# Mutating a minibinder against a YggL family protein

The target was a YggL family protein from an unclassified Roseateles.

Target sequence: MKQNPPQARQRSRRQRKKLRIGEFQELAFDVHATLKAELDDAAQERFIDELLLQLILPRGLDFGGGASGGFVAKLGRGSATEADREAVAAWFRARSEVAAVTVSPLQDAWHDGTQYVLTPQA

Starting minibinder sequence: EERVRDLPFDLEGPFILTEPDGTERDVRVVLRRIGDVVLIRIYRDGKLVETALAKLDDIVIEDNIVYIPYRSSDGDKGIARIPIDFLKLQ

Here is the predicted structure of the unmutated complex.
Amino acid sequence: MKQNPPQARQRSRRQRKKLRIGEFQELAFDVHATLKAELDDAAQERFIDELLLQLILPRGLDFGGGASGGFVAKLGRGSATEADREAVAAWFRARSEVAAVTVSPLQDAWHDGTQYVLTPQA
Amino acid sequence: EERVRDLPFDLEGPFILTEPDGTERDVRVVLRRIGDVVLIRIYRDGKLVETALAKLDDIVIEDNIVYIPYRSSDGDKGIARIPIDFLKLQ
């Protein structure tokens, strides 16, 4: 059920821009791949490096995940597109390592709240 | 004054990954700079469990800590907080 529209109108343009909502919404998608077999560590790193160098970086995209897929967004501000969804699906589908691939519809790229934190050990 | 673009962003070492629920895990992290992005690899028990990217333009230095924002595979936010001297010793 859709919530009360007046609450959305109470936020300023600056708050909407900071929160990436309304006219500042940024879209992303998930990719999920089933591999034919488990990759050893070296093969997994090569697969991911090729994904980044051949597809993700040339398209100005961001990626978080591994050889079985992950989260795809625009690098920096902006939205991933339907063309990006098609290109990602095609790249995975063409790989001999990949048995099947699906990509999600475009979805909101940003969430409130939770965060992973990496800190070096002393 | 230190500029982000002049930092080496090539390191490997033990880190603590704190998950959103507060759980801490021992991980090995590799950072590698590729042009205007930093590649982040996270290993747990010798296995690569996540790869992520950070845009150099999103990295900030405050109080001698380098803050590297990234996205996890589930789309949630991640951040690496690295003392600047730790980066420069690599």
């Amino acid at each position: 059920m859709k919530q009360n529209p007046p609450q959305a109108r109470q936020r300023s343009r600056r708050q909407r821009k900071k929160l990436r909502i309304g006219e500042f919404q940024e879209l992303a998608f998930d990719v999920h791949a089933t591999l034919k077999a488990e990759l050893d560590d070296a093969a997994q790193e090569r697969f991911i490096d090729e994904l980044l160098l051949q597809l993700i970086l040339p398209r100005g995209l961001d990626f978080g995940g591994g050889a079985s897929g992950g989260f795809v967004a625009k690098l920096g501000r902006g939205s991933a597109t339907e063309a990006d969804r098609e290109a990602v699906a095609a790249w995975f589908r063409a790989r001999s390592e990949v048995a099947a691939v699906t990509v999600s519809p475009l979805q909101d790229a940003w969430h409130d709240g939770t965060q992973y934190v990496l800190t070096p050990q002393a | 004054e230190e500029r982000v673009r002049d930092l080496p962003f090539d390191l490997e070492g033990p880190f603590i990954l704190t998950e959103p629920d507060g759980t801490e895990r021992d991980v090995r992290v590799v950072l590698r700079r590729i042009g205007d992005v930093v590649l982040i690899r996270i290993y747990r028990d010798g296995k690569l469990v996540e790869t992520a990217l950070a845009k150099l333009d999103d990295i900030v230095i405050e109080d001698n800590i380098v803050y590297i924002p990234y996205r996890s595979s589930d789309g949630d936010k991640g951040i690496a907080r690295i003392p600047i001297d730790f980066l420069k010793l690599q």

All structures and outcomes here were computed predictions, untested by experiment.

## Arg41Met

Arg41, on the binder's third strand, formed salt bridges with Glu45 and Asp49 on a target helix. With methionine there, the mutant was expected to be a far weaker binder than the parent sequence, the best design so far. Met41 made no lasting contact. Although binder Arg32 picked up target Asp49, this acidic patch apparently needed a positive charge at position 41.

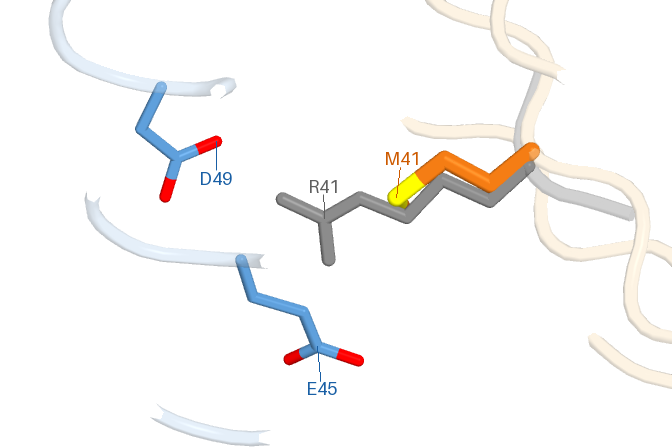
Arg41Met beside target Glu45 and Asp49, with the old side chain gray, the new one orange and target residues blue. Throughout, dashed lines are the polar contacts of just the one model drawn; a bond that most other predictions lack is treated as absent in the text.

## Ile16Gln/Leu53Arg

On the binder's first strand, Ile16 paired backbones with target Thr119 and touched Gln121; on its fourth, Leu53 rested against target Leu52. Far weaker binding was predicted, and the mutant could not be placed reliably on the target. A charge facing leucine may have been costly, but the two effects could not be separated.

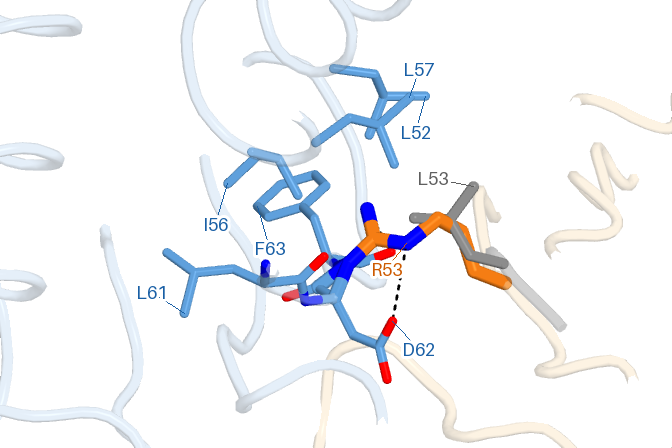
Leu53Arg with target Leu52, Ile56, Leu57 and Phe63.

## Phe15Lys/Arg71Tyr

Binder Phe15, on the first strand, covered target Leu118, Thr119 and Pro120, while Arg71, on the sixth, met target Phe71, Ala109 and Trp110. This mutant was expected to be a weaker binder. Its pose shifted: Tyr71 reached target Asp62, Phe71 and Ala73, but Lys15 disengaged and its neighbors lost their backbone pairing. A loosened first strand was a plausible cause.

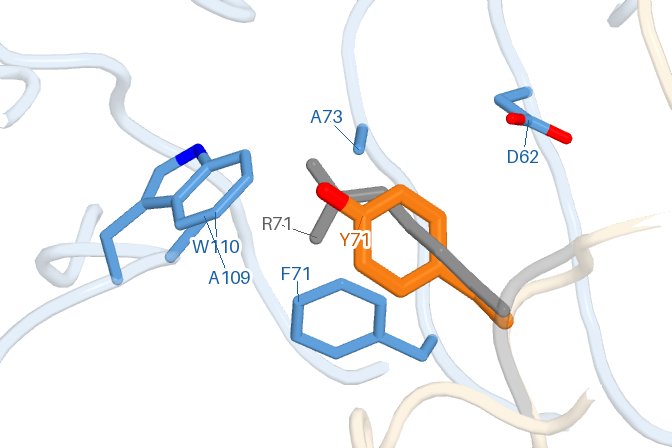
Arg71Tyr among target Asp62, Phe71, Ala73, Ala109 and Trp110.

## Glu50Asp

Glu50, on the binder's fourth strand, only grazed target Gly65. Shortening it to aspartate was predicted to weaken binding. Asp50 gained a hydrogen bond to that glycine's backbone, so the contacts did not explain the decline.

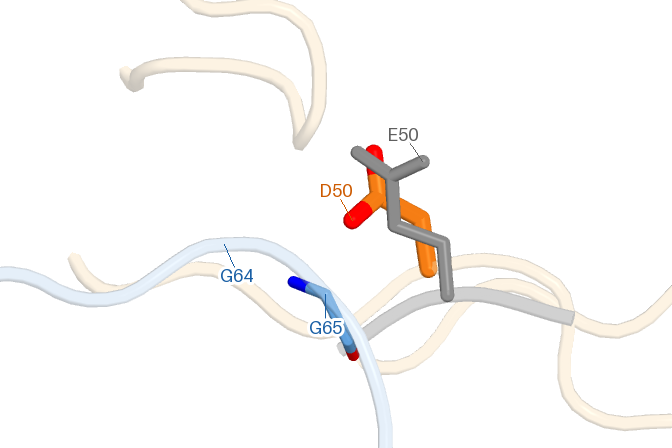
Glu50Asp near target Gly64 and Gly65.

## Tyr43Met/Ser73His

The binder's third-strand Tyr43 hydrogen-bonded to target Glu45, and its loop residue Ser73 brushed target Gly64, Gly65, Gly70 and Phe71. Predicted binding hardly changed, and the parent sequence was kept. Met43 lost the hydrogen bond while His73 paired backbones with target Phe71, perhaps an even trade.

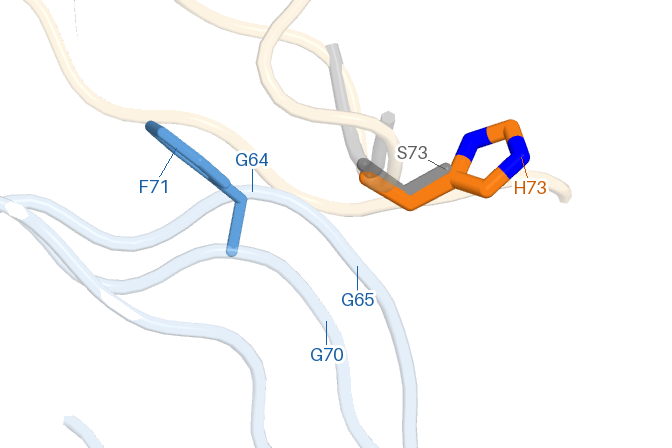
Ser73His with target Gly64, Gly65, Gly70 and Phe71.

## Leu53Glu

Glutamate replaced binder Leu53, which lay against target Leu52. The result was expected to be a much weaker binder. Glu53 found no stable partner, and the binder shifted, breaking the links from its Arg41 and Tyr43 to target Asp49 and Glu45, respectively. The hydrophobic site probably rejected charge, consistent with the earlier arginine mutant.

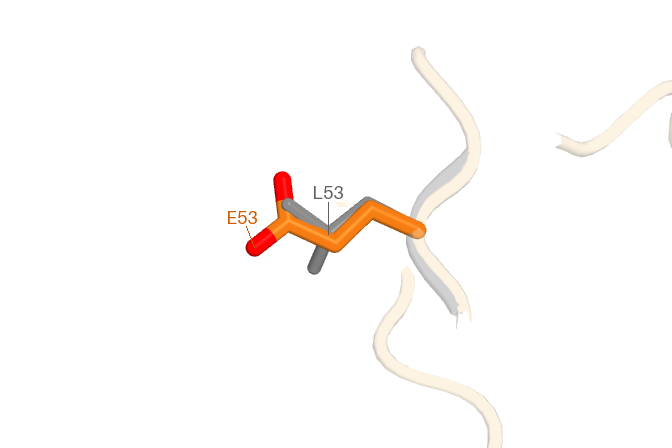
Leu53Glu, with the old binder superimposed on the new pose.

## Phe15His/Ala80Lys

Binder Phe15 and the seventh strand's Ala80 both touched target Leu118. Mutating them together gave far weaker predicted binding, and no trustworthy complex emerged. Either polar replacement might have spoiled the nonpolar surroundings of that leucine.

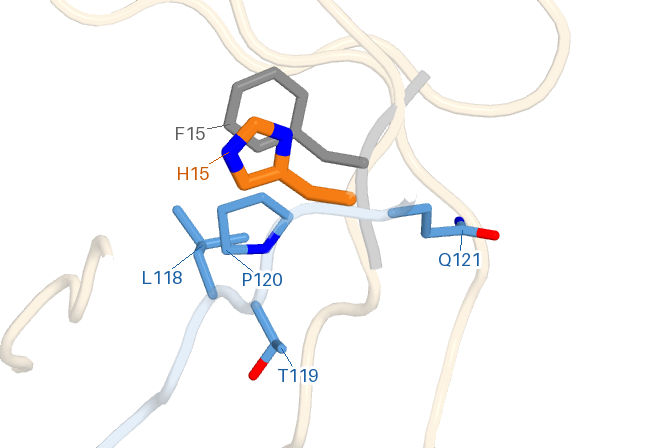
Phe15His beside target Leu118, Thr119, Pro120 and Gln121.

## Val29Lys

Val29, on the binder's second strand, also contacted target Leu118. The lysine mutant was expected to bind much more weakly. Lys29 still reached the leucine, though binder Ile82 lost target Pro120. The likely penalty was burying a charge among hydrophobic side chains.

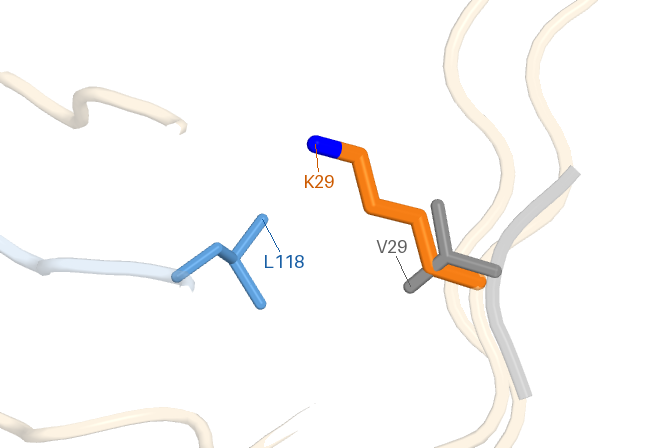
Val29Lys next to target Leu118.

## Lys77Arg/Arg81Glu

On the binder's seventh strand, Lys77 touched target Trp110 and paired backbones with Tyr116; Arg81 did likewise with target Val117 and Leu118. The mutant was expected to be a stronger binder and became the parent sequence. Those contacts all persisted, and Arg77 even lay near the similarly charged target Arg20. The contacts therefore left the gain unexplained, and neither mutation could be credited alone.

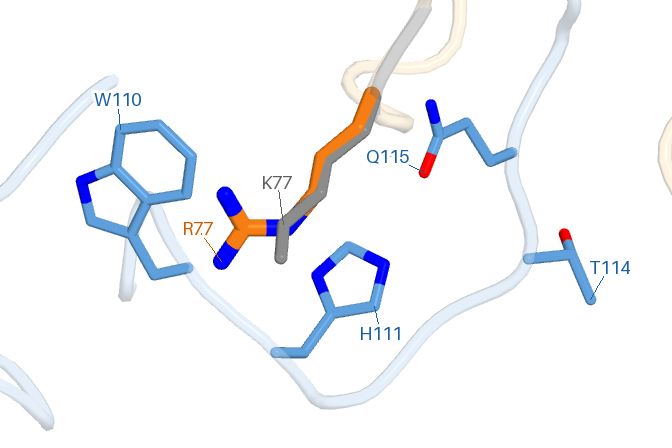
Lys77Arg with target Trp110, His111, Thr114 and Gln115.

## Pro14Ala/Asp74His

The binder's first-strand Pro14 paired backbones with target Gln121, and its loop residue Asp74 hydrogen-bonded to target Tyr116. Predicted binding fell far below that of the new parent sequence. Ala14 kept proline's contacts, whereas His74 exchanged target Tyr116 for a backbone hydrogen bond to His111. Lost proline rigidity or a poorly accommodated histidine could have been responsible.

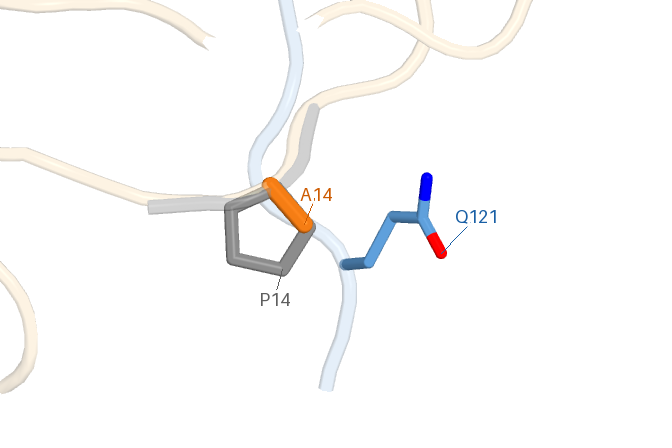
Pro14Ala beside target Gln121.

## Leu17Gly/Asp74Asn

Leu17, on the binder's first strand, leaned on target Tyr116 and Leu118, and binder Asp74 bonded to the same tyrosine. The mutant was expected to bind about equally well and was not adopted. Both new residues made only glancing contact, and several others lost the tyrosine. A new backbone bond between binder Arg77 and target Thr114 may have compensated.

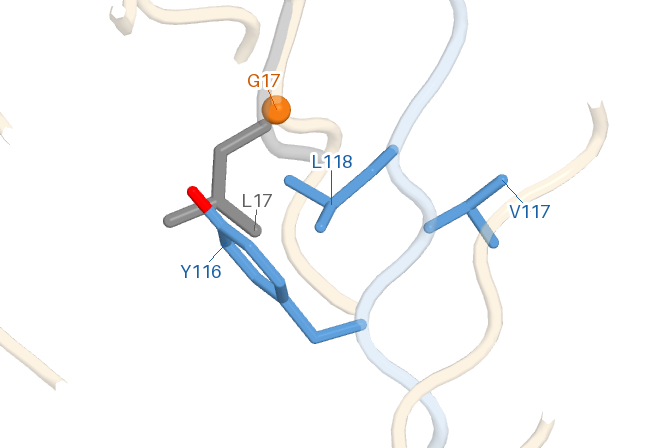
Leu17Gly with target Tyr116, Val117 and Leu118.

## Tyr43Lys/Lys55Leu

Binder Tyr43 hydrogen-bonded to target Glu45, while the fourth strand's Lys55 touched target Leu75. These mutations left predicted binding about level, so the parent sequence stood. Lys43 formed a salt bridge with the glutamate and Leu55 kept the leucine contact, suggesting that each filled its predecessor's role.

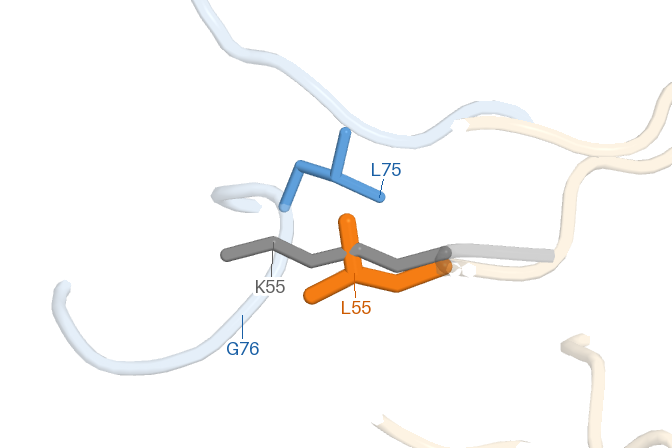
Lys55Leu near target Leu75 and Gly76.

## Arg71Trp

Binder Arg71 lay against target Phe71 and Trp110 and hydrogen-bonded to the backbone of Ala109. Tryptophan was expected to make a stronger binder, and it was carried into the parent sequence. Trp71 contacted target Asp62, Phe71, Ala73 and Ala109, while binder Leu53 gained contact with target Leu57 and backbone pairing with Phe63. The broad ring probably suited this largely nonpolar surface. Tyrosine had reached similar partners, but Phe15Lys may have masked any benefit.

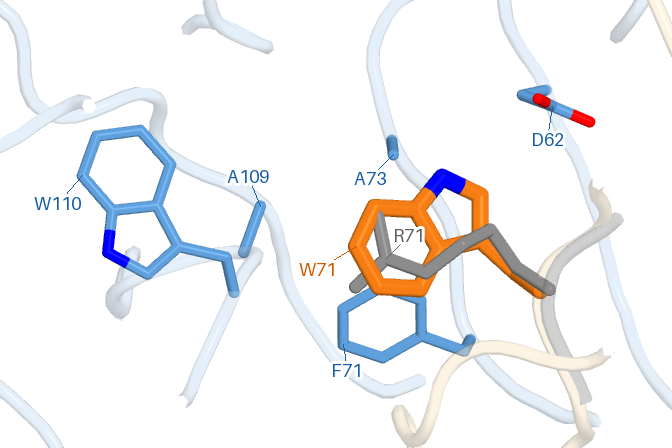
Arg71Trp among target Asp62, Phe71, Ala73, Ala109 and Trp110.

## Leu17Arg

Arginine replaced binder Leu17, which touched target Tyr116 and Leu118. Expected to be neither a stronger nor a weaker binder, the mutant was set aside. Arg17 retained both contacts, presumably through its long hydrocarbon segment. Together with the glycine result, this suggested a tolerant position.

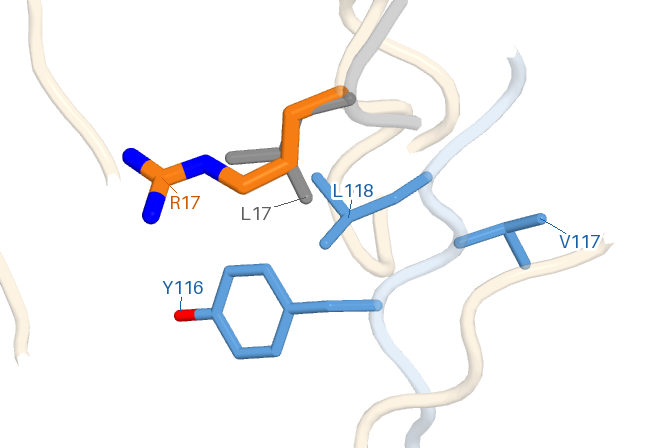
Leu17Arg with target Tyr116, Val117 and Leu118.

## Leu53Pro

Binder Leu53 now contacted target Leu52, Leu57 and Asp62 and paired backbones with Phe63. With proline, a weaker binder was expected. Pro53 still touched both leucines, but the pairing disappeared, as did the bond from binder Leu48 to target Gln44. Proline lacks an amide hydrogen and fits strands poorly, though its nonpolar ring probably made it less damaging than a charge.

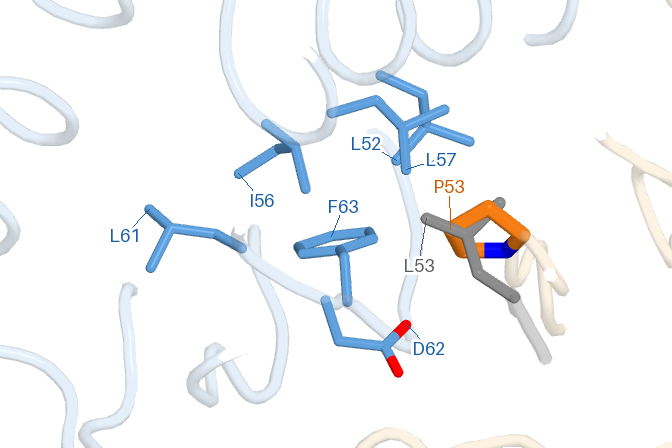
Leu53Pro with target Leu52, Leu57, Asp62 and Phe63.

## Phe15Tyr/Asp74Gly

Binder Phe15 covered target Leu118 through Pro120, and binder Asp74 bonded to target Tyr116. Binding was predicted to stay much the same, and neither mutation was kept. Tyr15 preserved the ring's contacts, while Gly74 let go of the target. An aromatic ring thus seemed sufficient at 15, and aspartate's hydrogen bond dispensable.

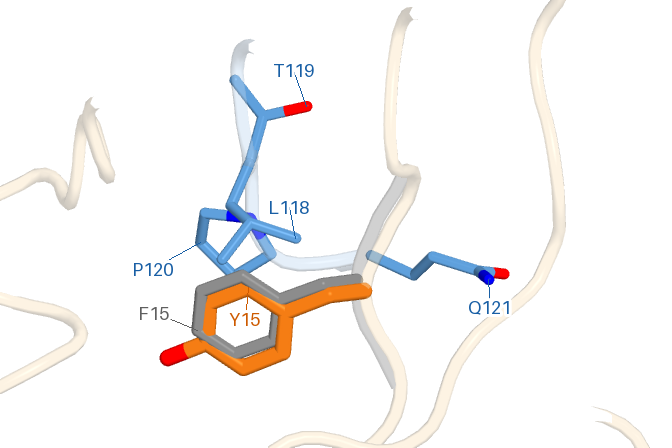
Phe15Tyr beside target Leu118, Thr119, Pro120 and Gln121.

## Val29Ile/Ile82Val

Binder Val29 touched target Leu118, and the seventh strand's Ile82 touched target Pro120. The mutant was expected to be a comparable binder, leaving the parent sequence in place. Ile29 held its contact, Val82 lost the proline, and binder Glu81 gained target Thr119. Unlike lysine at 29, these substitutions kept the region hydrophobic, which probably explained the tolerance.

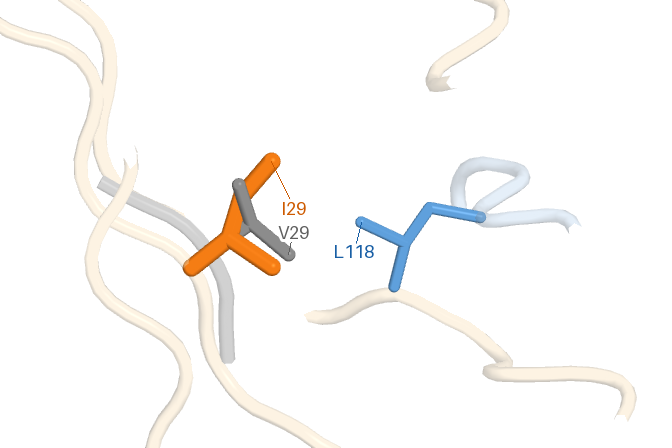
Val29Ile next to target Leu118.

## The final design: Arg71Trp/Lys77Arg/Arg81Glu

The best design combined these three mutations and was expected to be a far stronger binder than the starting design, with a confidently modelled interface.

Final sequence: EERVRDLPFDLEGPFILTEPDGTERDVRVVLRRIGDVVLIRIYRDGKLVETALAKLDDIVIEDNIVYIPYWSSDGDRGIAEIPIDFLKLQ

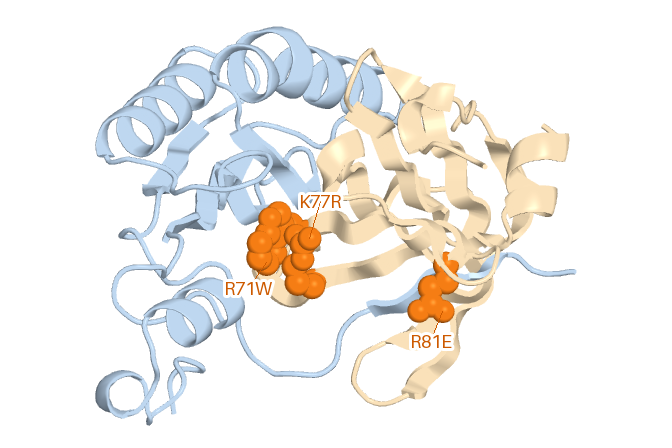
The final complex, with the target pale blue, the binder pale orange and the Arg71Trp/Lys77Arg/Arg81Glu side chains as orange spheres.

The predictions favored a binder whose first and seventh strands paired with the target segment from Tyr116 to Gln121. Around target Leu118, they favored phenylalanine or tyrosine at binder position 15 and valine or isoleucine at 29, with Ala80 retained. Elsewhere on the binder, they favored arginine at 41 for the acidic helix patch, leucine at 53 for hydrophobic contact and backbone pairing, and tryptophan at 71 against target Phe71 and Ala73. Binder Arg77 and Glu81 helped when introduced together.

Binder positions 17, 43, 55, 73 and 82 appeared permissive, as did 74 for asparagine or glycine. The predictions argued against charge at 29 or 53, proline at 53, removing the charge at 41 and shortening Glu50. They also disfavored Pro14Ala/Asp74His and the mutants bearing lysine or histidine at 15 or lysine at 80, although those mutations were never tried singly.